# Reading the interface between a minibinder and an SDR oxidoreductase

The starting design is a 63-residue minibinder against an SDR family NAD(P)-dependent oxidoreductase from Actinomycetes. All structures and binding outcomes here are a model's in silico predictions, not measurements.

Target sequence: MTDSNQNPQALIVGVGPGLGISLARRFGREGFAVTIAGRNEQKLKEFAKQLRGEDITVDTAIADAADPKAFQASLERLAGRITPSVVIYNAAIIAADNLLTSDIDYLITNNNIDTFGAIIAAQVFTPAMRHAGSGTFLASGGYAGVDPQPAYATLSLGKAGLRAATTLIHKELKEEGVHSASVTIAGAIEPGTSMDPDLIADTFWNLHTQAAADWTAESVFDGNN

Starting binder sequence: MSKSDQFFEEMAEVAAELGPIRINSDDAPVTATPEQKEALDAAYRRIFGPEATSIEEFAERHV

Predicted complex (target, then binder):
């Protein structure tokens, strides 16, 4: 039996109890088979159980962006068993820290997660999208990448690098039918408000379904529309 | 300003005095010393009310 796989596949990298699980739920409710990836196997199993209880097809994958070579290897193994048409990079370090007094290896290691993990995920997963002439690569950005915050140096550097990376991917791949963008989240996530992670996840879905004529490299979510 | 925004301002103040505080959104672990954690838990309860428990709960709900 050949297989033309009829279920679209989504990969969410960086799934915790906030935005990550909302992203998995949003795409799963649209019929995607979802892989949730992160570094904590036990928590991934708990999230997968919750999502399966909502009738979502879910698998897990262990991948930790803190070590770029190990992360690349993990994602390459995953690419041997899934071909996602949607990849969302949502892993981040949020740290209250100072640029000029922080240890340099601390800053580098955090940036491996906040910026370079997205680049590695794109390097692994966009080739199949390019071959297919369609696909979506999105990342969760933050306003600190647009207006860096002195008290949040790691986050500011990471989100700025991430914003640049998705812009470069957008410019290179839009003519090949691959949509790449960051969602700049302009405020703190707060369930039950206009900054609810479920509302933010709706923005990612809207970007995935957006017509190619409307593609841009960045969408801003501030809870006002 | 939202309660979460207020908390992140408090977190910045604690970090300015006591050193960096780190949350990984992937599974919401918090890297903080016991002294930092005490200050953050107190700030969380002050901002979100007495039923709020800990910085780890904040991270799970708001990160």
């Amino acid at each position: 039996m050949t297989d033309s796989n009829q279920n679209p596949q989504a990969l969410i990298v960086g799934v915790g109890p906030g935005l990550g699980i909302s992203l998995a739920r949003r795409f799963g409710r649209e019929g995607f088979a979802v892989t949730i990836a992160g570094r904590n196997e036990q928590k991934l199993k708990e999230f997968a159980k919750q999502l399966r209880g909502e009738d979502i097809t879910v698998d897990t994958a262990i991948a930790d962006a803190a070590d770029p070579k190990a992360f690349q290897a993990s994602l390459e193994r995953l690419a041997g068993r899934i071909t996602p048409s949607v990849v969302i990079y949502n892993a981040a370090i949020i740290a209250a820290d100072n640029l000029l007094t922080s240890d340099i290896d601390y800053l580098i290691t955090n940036n491996n997660i906040d910026t370079f993990g997205a680049i590695i995920a794109a390097q692994v997963f966009t080739p199949a999208m390019r071959h297919a002439g369609s696909g979506t690569f999105l990342a969760s950005g933050g306003y600190a990448g647009v207006d860096p915050q002195p008290a949040y140096a790691t986050l500011s550097l990471g989100k700025a690098g991430l914003r640049a990376a998705t812009t470069l991917i957008h410019k290179e791949l839009k003519e090949e039918g691959v949509h790449s963008a960051s969602v700049t989240i302009a405020g703190a996530i707060e369930p039950g408000t206009s900054m609810d992670p479920d509302l933010i996840a709706d923005t990612f879905w809207n970007l995935h379904t957006q017509a190619a004529a409307d593609w841009t490299a960045e969408s801003v979510f501030d809870g006002n529309n | 300003m939202s309660k979460s925004d207020q908390f992140f301002e408090e977190m910045a103040e604690v970090a300015a005095e006591l050193g960096p505080i780190r949350i990984n959104s992937d599974d919401a672990p918090v890297t903080a010393t016991p002294e930092q954690k005490e200050a953050l838990d107190a700030a969380y309860r002050r901002i979100f009310g007495p039923e709020a428990t800990s910085i780890e709960e904040f991270a799970e709900r708001h990160v």

The binder's first strand pairs with a target strand, I21 and I23 making backbone hydrogen bonds to target A96 and I94. The following loop, S25 to D27, lies among the target loops around G14, R39 and A92. On the binder's first helix, F8, M11 and A12 rest against target Y152, while S4 and D5 meet target A188 to E190. Near the binder's C terminus, E60 reaches target P17 and K43, and H62 reaches target I189 and E190.

## Candidate 1: D27E

Once D27E is introduced, the design is predicted to become a weaker binder. In the binder's loop, D27 forms a salt bridge with target R39 and a hydrogen bond with target N40. Glutamate keeps the charge but is one methylene longer, and it trades the salt bridge for hydrogen bonds to the backbone of those residues. Binder S4 and D5 also lose hydrogen bonds. Reach seems to matter here as well as charge. The starting design remains the running best.

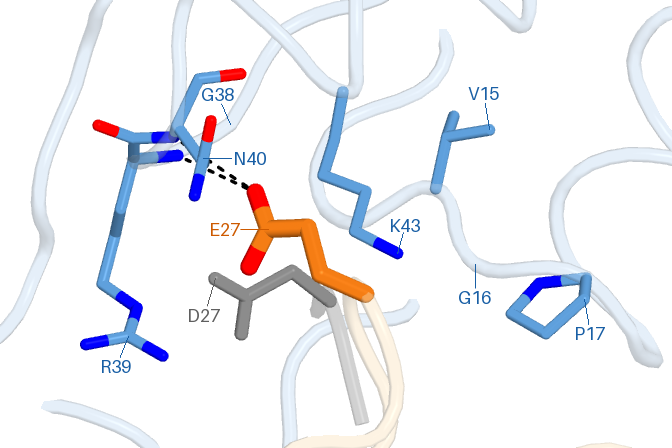
D27E beside target R39, N40 and K43, with the old side chain in gray, the new one in orange and target residues in blue. These views use one predicted model apiece and draw its polar contacts as dashes; the description keeps to bonds found in a majority of the models.

## Candidate 2: E60A+H62R

With E60A+H62R, predicted affinity for the target decreases. Both replacements lie in the binder's third helix. Alanine still touches target P17 but cannot keep the salt bridge to target K43. Arginine leans on target I189, without histidine's hydrogen bond to that backbone or its contact with target E190. Either replacement could be responsible, and neither is kept.

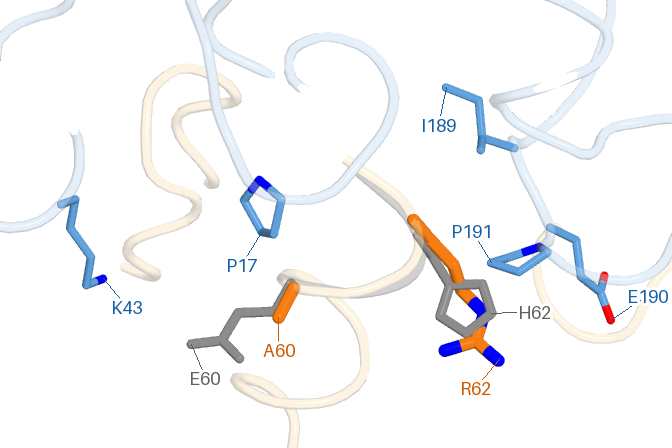
E60A+H62R with target P17, K43, I189 and E190.

## Candidate 3: S4A

Variant S4A, modelled against the target, gives a gain in affinity. In the binder's first helix, the serine hydroxyl hydrogen-bonds to target E190 and the backbone of target I189. Alanine retains only the bond from its own backbone to E190, so the contacts do not explain the gain. One possibility is that alanine's strong helical preference steadies the start of the helix. S4A enters the running best.

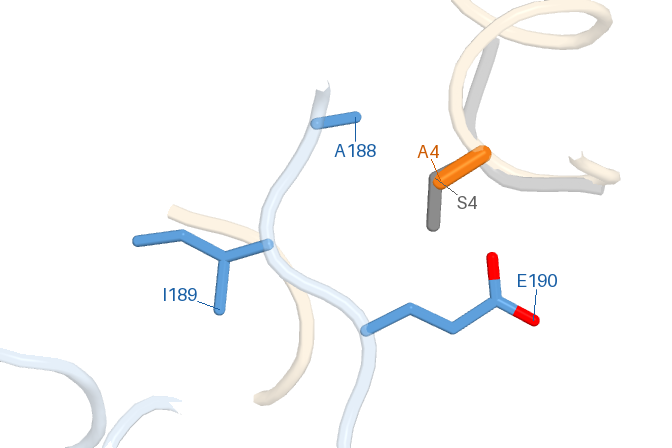
S4A beside target A188, I189 and E190.

## Candidate 4: D26S

Following D26S, the complex shows impaired binding in the model. Binder loop residue D26 nestles against target G14 and G38 and hydrogen-bonds to the backbone of target V15, G16 and R39. Serine keeps only the G14 contact. A carboxylate is a good acceptor for backbone NH groups, and a short hydroxyl probably cannot span the same site. The running best keeps D26.

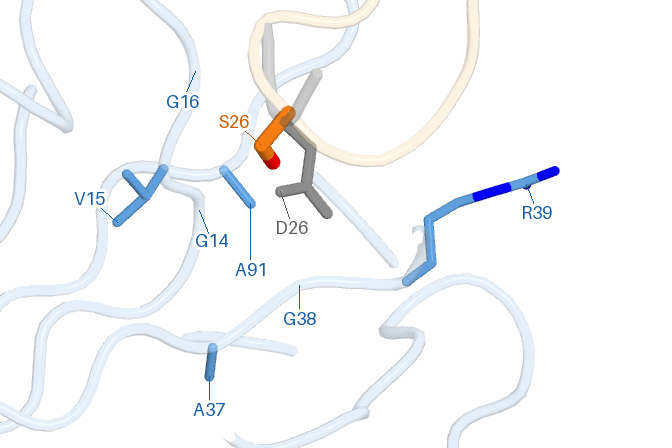
D26S among target G14, V15, G16, G38 and R39.

## Candidate 5: P29G+H62N

Once P29G+H62N is introduced, the design is expected to bind more tightly. Position 29, in the binder's second strand, only grazes target R39 as either proline or glycine. At binder position 62, the smaller asparagine preserves the hydrogen bond to the backbone of target I189 and gives up contact with target E190.

Elsewhere, binder A4, R22 and N24 settle against target E190, Y106 and R39 respectively, while binder D27 loses its hydrogen bond to target N40. The binder may be seating itself better, but the two replacements' contributions cannot be separated. Both join S4A in the running best.

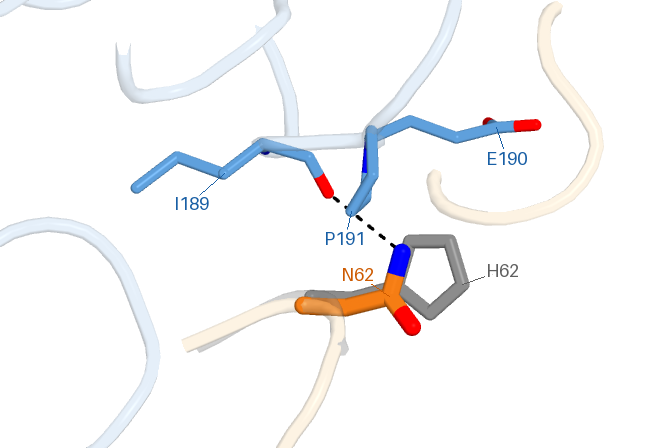
H62N beside target I189, E190 and P191.

## Candidate 6: F8Y

In the case of F8Y, predicted affinity stays about where it is. On the binder's first helix, either ring lies against target Y152 and A188, and the backbone hydrogen bond to Y152 persists. The added hydroxyl finds no target partner, which suggests that the ring does the work. New contacts from binder F48 and V63 bring no clear benefit, and F8 stays.

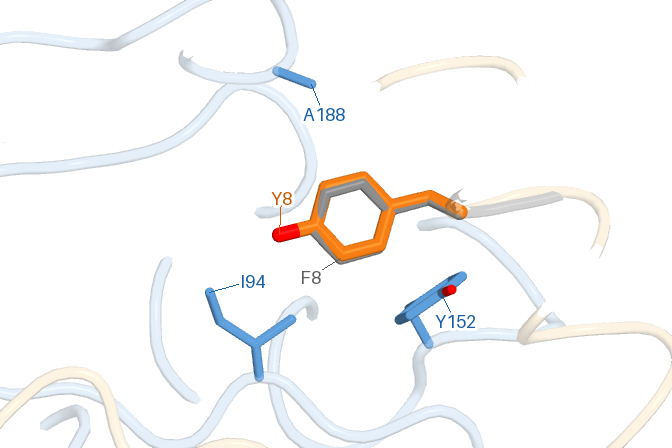
F8Y with target I94, Y152 and A188.

## Candidate 7: N24E+N62W

Variant N24E+N62W, assessed against the target, shows a large loss in predicted affinity. In the binder's first strand, glutamate keeps asparagine's contacts with target R39 and I93 and adds a salt bridge to R39. Tryptophan spreads over target E190 and P191 but lacks the hydrogen bond to target I189. Binder D26 also loses its hold on target V15 and G38. Whichever replacement is responsible, a new salt bridge does not guarantee a better interface. Neither is carried forward.

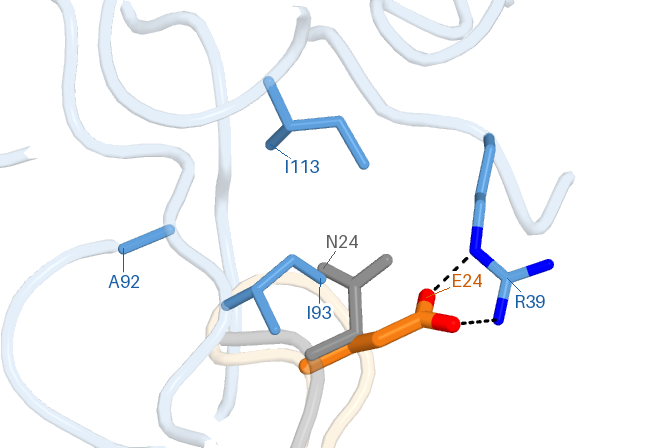
N24E with target R39, A92, I93 and I113.

## Candidate 8: A15V+D26F

Following A15V+D26F, computed binding is severely impaired. The model cannot place this binder reliably, so its new contacts are unknown. In the running best, A15 on the first helix touches target A96, and D26 fits closely between target loops. Phenylalanine is plausibly too bulky for that site and cannot reproduce the carboxylate's hydrogen bonds, though valine, a poorer helix former than alanine, may contribute. The running best is unchanged.

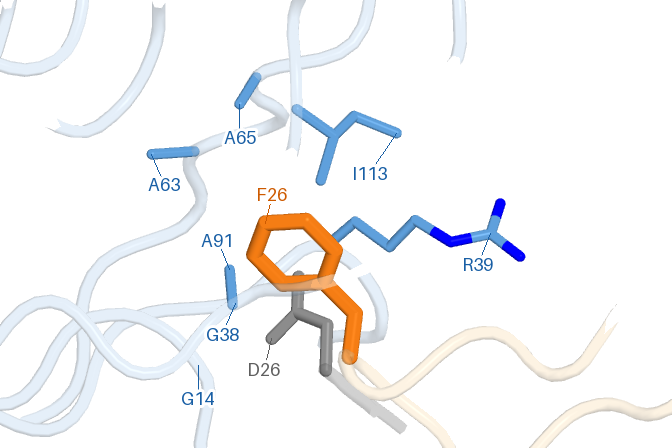
D26F with target G14, G38, R39 and A91.

## Candidate 9: D5L

Once D5L is introduced, the binder is predicted to be neither appreciably tighter nor weaker. Aspartate in the binder's first helix hydrogen-bonds to the backbone of target A188, whereas leucine makes a nonpolar contact with the same residue. Either the interactions are comparable or this position contributes little. The running best retains D5.

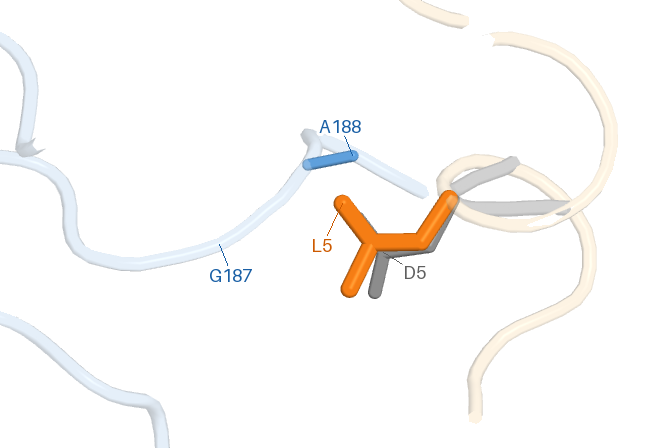
D5L beside target G187 and A188.

## Candidate 10: D26T+D27G

With D26T+D27G, affinity for the target is expected to fall sharply. Threonine touches target G14 and V15 but makes none of the hydrogen bonds of binder D26. Glycine has no lasting target contact, so the salt bridge from binder D27 to target R39 disappears. The flanking binder residues N24 and A28 lose contacts too. Removing both carboxylates, and adding glycine's flexibility, probably loosens the whole loop. The pair is set aside.

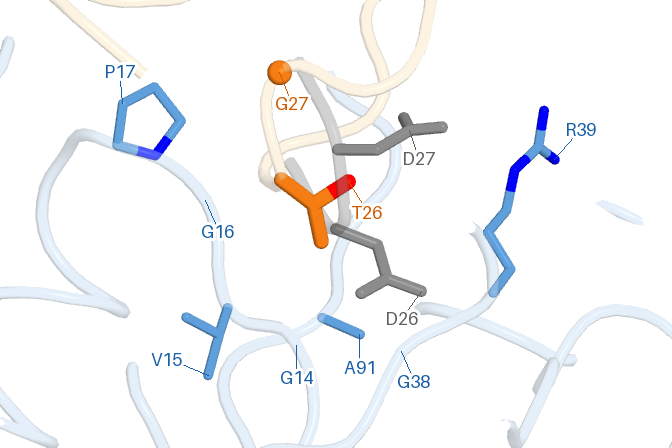
D26T+D27G among target G14, V15, G16, P17 and R39.

## Candidate 11: D26A+V63F

Variant D26A+V63F, modelled against the target, gives a loss in affinity. Alanine in the binder's loop touches only target G14, as serine does. At the binder's C terminus, phenylalanine keeps valine's contact with target I94 and adds a backbone hydrogen bond to target G18. The resemblance to D26S points toward the missing carboxylate, although the separate effect of V63F is unknown. Neither replacement is kept.

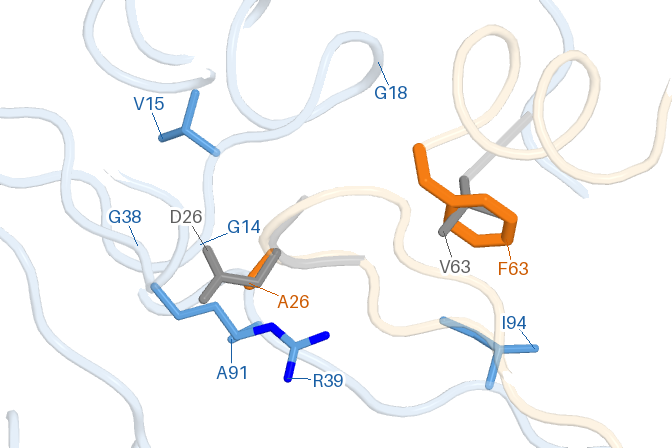
D26A+V63F with target G14, G18, G38, R39 and I94.

## Candidate 12: D27Y

Following D27Y, the complex shows weaker predicted binding. Tyrosine lies along target R39, N40 and K43, but its neutral ring cannot replace aspartate's salt bridge to R39. Next door, binder D26 loses its hydrogen bond to target V15. Aromatic surface appears to be a poor substitute for a compact anion at this basic patch. D27 stays.

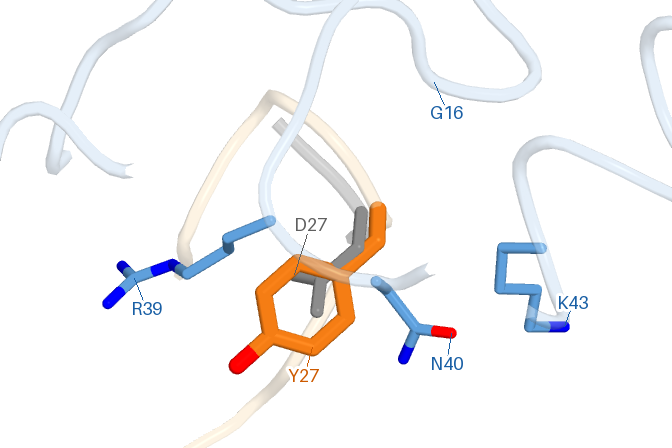
D27Y beside target G16, R39, N40 and K43.

## Candidate 13: D27N

Once D27N is introduced, the design becomes a weaker binder in the model. Asparagine is nearly the size of aspartate but uncharged, and it only brushes the target loops. Binder D26 now takes up a salt bridge with target R39 while losing its hydrogen bonds to the backbone of target V15 and R39. A reasonable inference is that D27 both engages the arginine and helps its neighbour stay seated. The running best is unchanged.

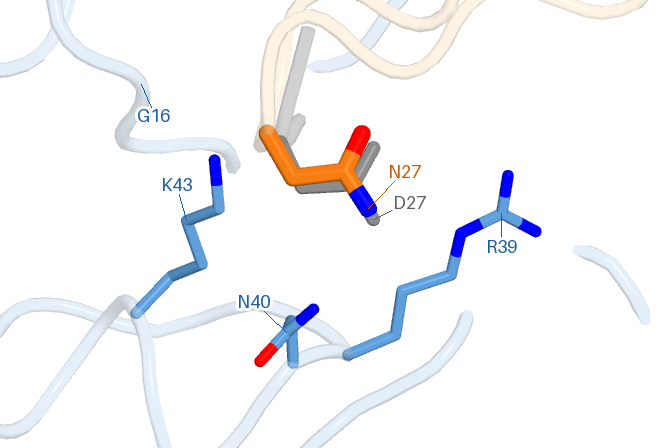
D27N with target G16, R39, N40 and K43.

## Candidate 14: D5E

In the case of D5E, affinity is expected to stay roughly level. The longer side chain on the binder's first helix loses the hydrogen bond to target A188 and merely skims target G187 and A188. Together with D5L, this suggests that the bond is dispensable. The replacement is not carried forward.

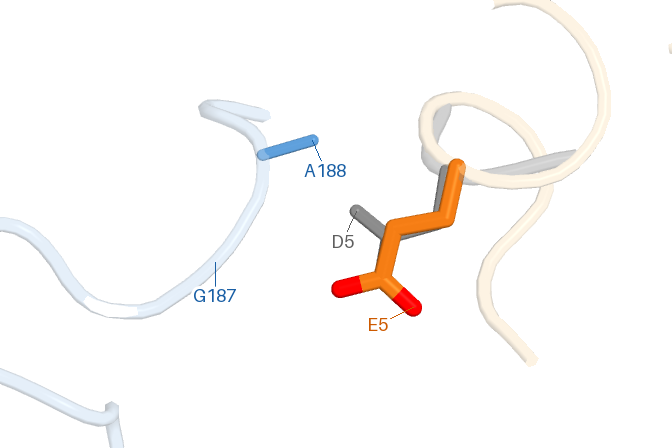
D5E beside target G187 and A188.

## Candidate 15: S25A+A39R

Variant S25A+A39R, assessed against the target, shows essentially no change in predicted affinity. In the binder's loop, alanine loses serine's side-chain hydrogen bonds to the backbone of target N90 and A92, but it rests against A92 and keeps the main-chain bond to it. Binder position 39, in the second helix, makes no persistent target contact before or after. The hydroxyl seems unnecessary, unless the replacements offset each other. Neither is kept.

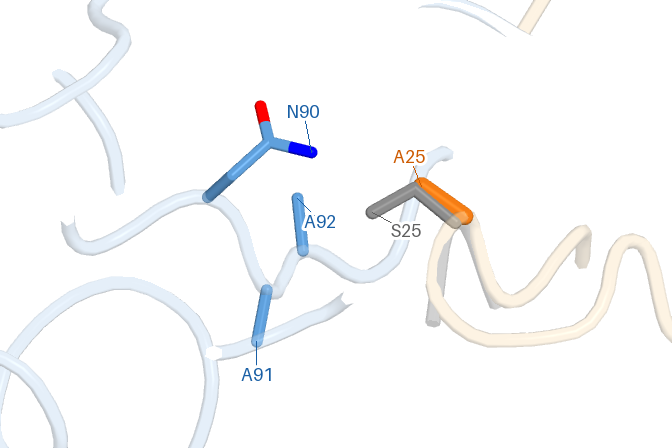
S25A beside target N90, A91 and A92.

## The final design and what the target wants

The best design overall is S4A+P29G+H62N. It is predicted to bind far better than the starting design, and its interface is modelled with confidence.

Final binder sequence: MSKADQFFEEMAEVAAELGPIRINSDDAGVTATPEQKEALDAAYRRIFGPEATSIEEFAERNV

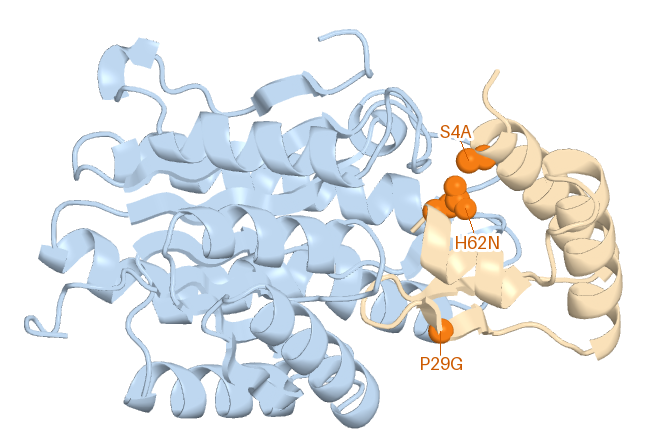
The final complex, with the target in pale blue, the binder in pale orange and the side chains that differ from the start as orange spheres.

The predictions most clearly favor aspartate at binder positions 26 and 27. D26 fits against target G14 and G38 and bonds to the surrounding backbone, while D27 supplies negative charge at a suitable distance from target R39. Every candidate that alters either fares worse, even with the conservative D27E or D27N, so smaller, longer, neutral and aromatic side chains are best avoided there.

Around this loop, the modelled interface rests on backbone pairing by binder I21 and I23 and on the first helix covering target Y152, where phenylalanine and tyrosine serve about equally at binder position 8. Alanine is favored over serine at binder position 4. Glycine at 29 and asparagine at 62 are favored as a pair. Arginine and tryptophan at 62 lose the hydrogen bond to target I189 and warrant caution, although each appears only alongside another replacement.

Binder position 5 accepts aspartate, glutamate or leucine, and position 25 appears to accept serine or alanine. Overall, the predictions favor preserving the fit of the acidic loop over adding bulk or polar contacts around it.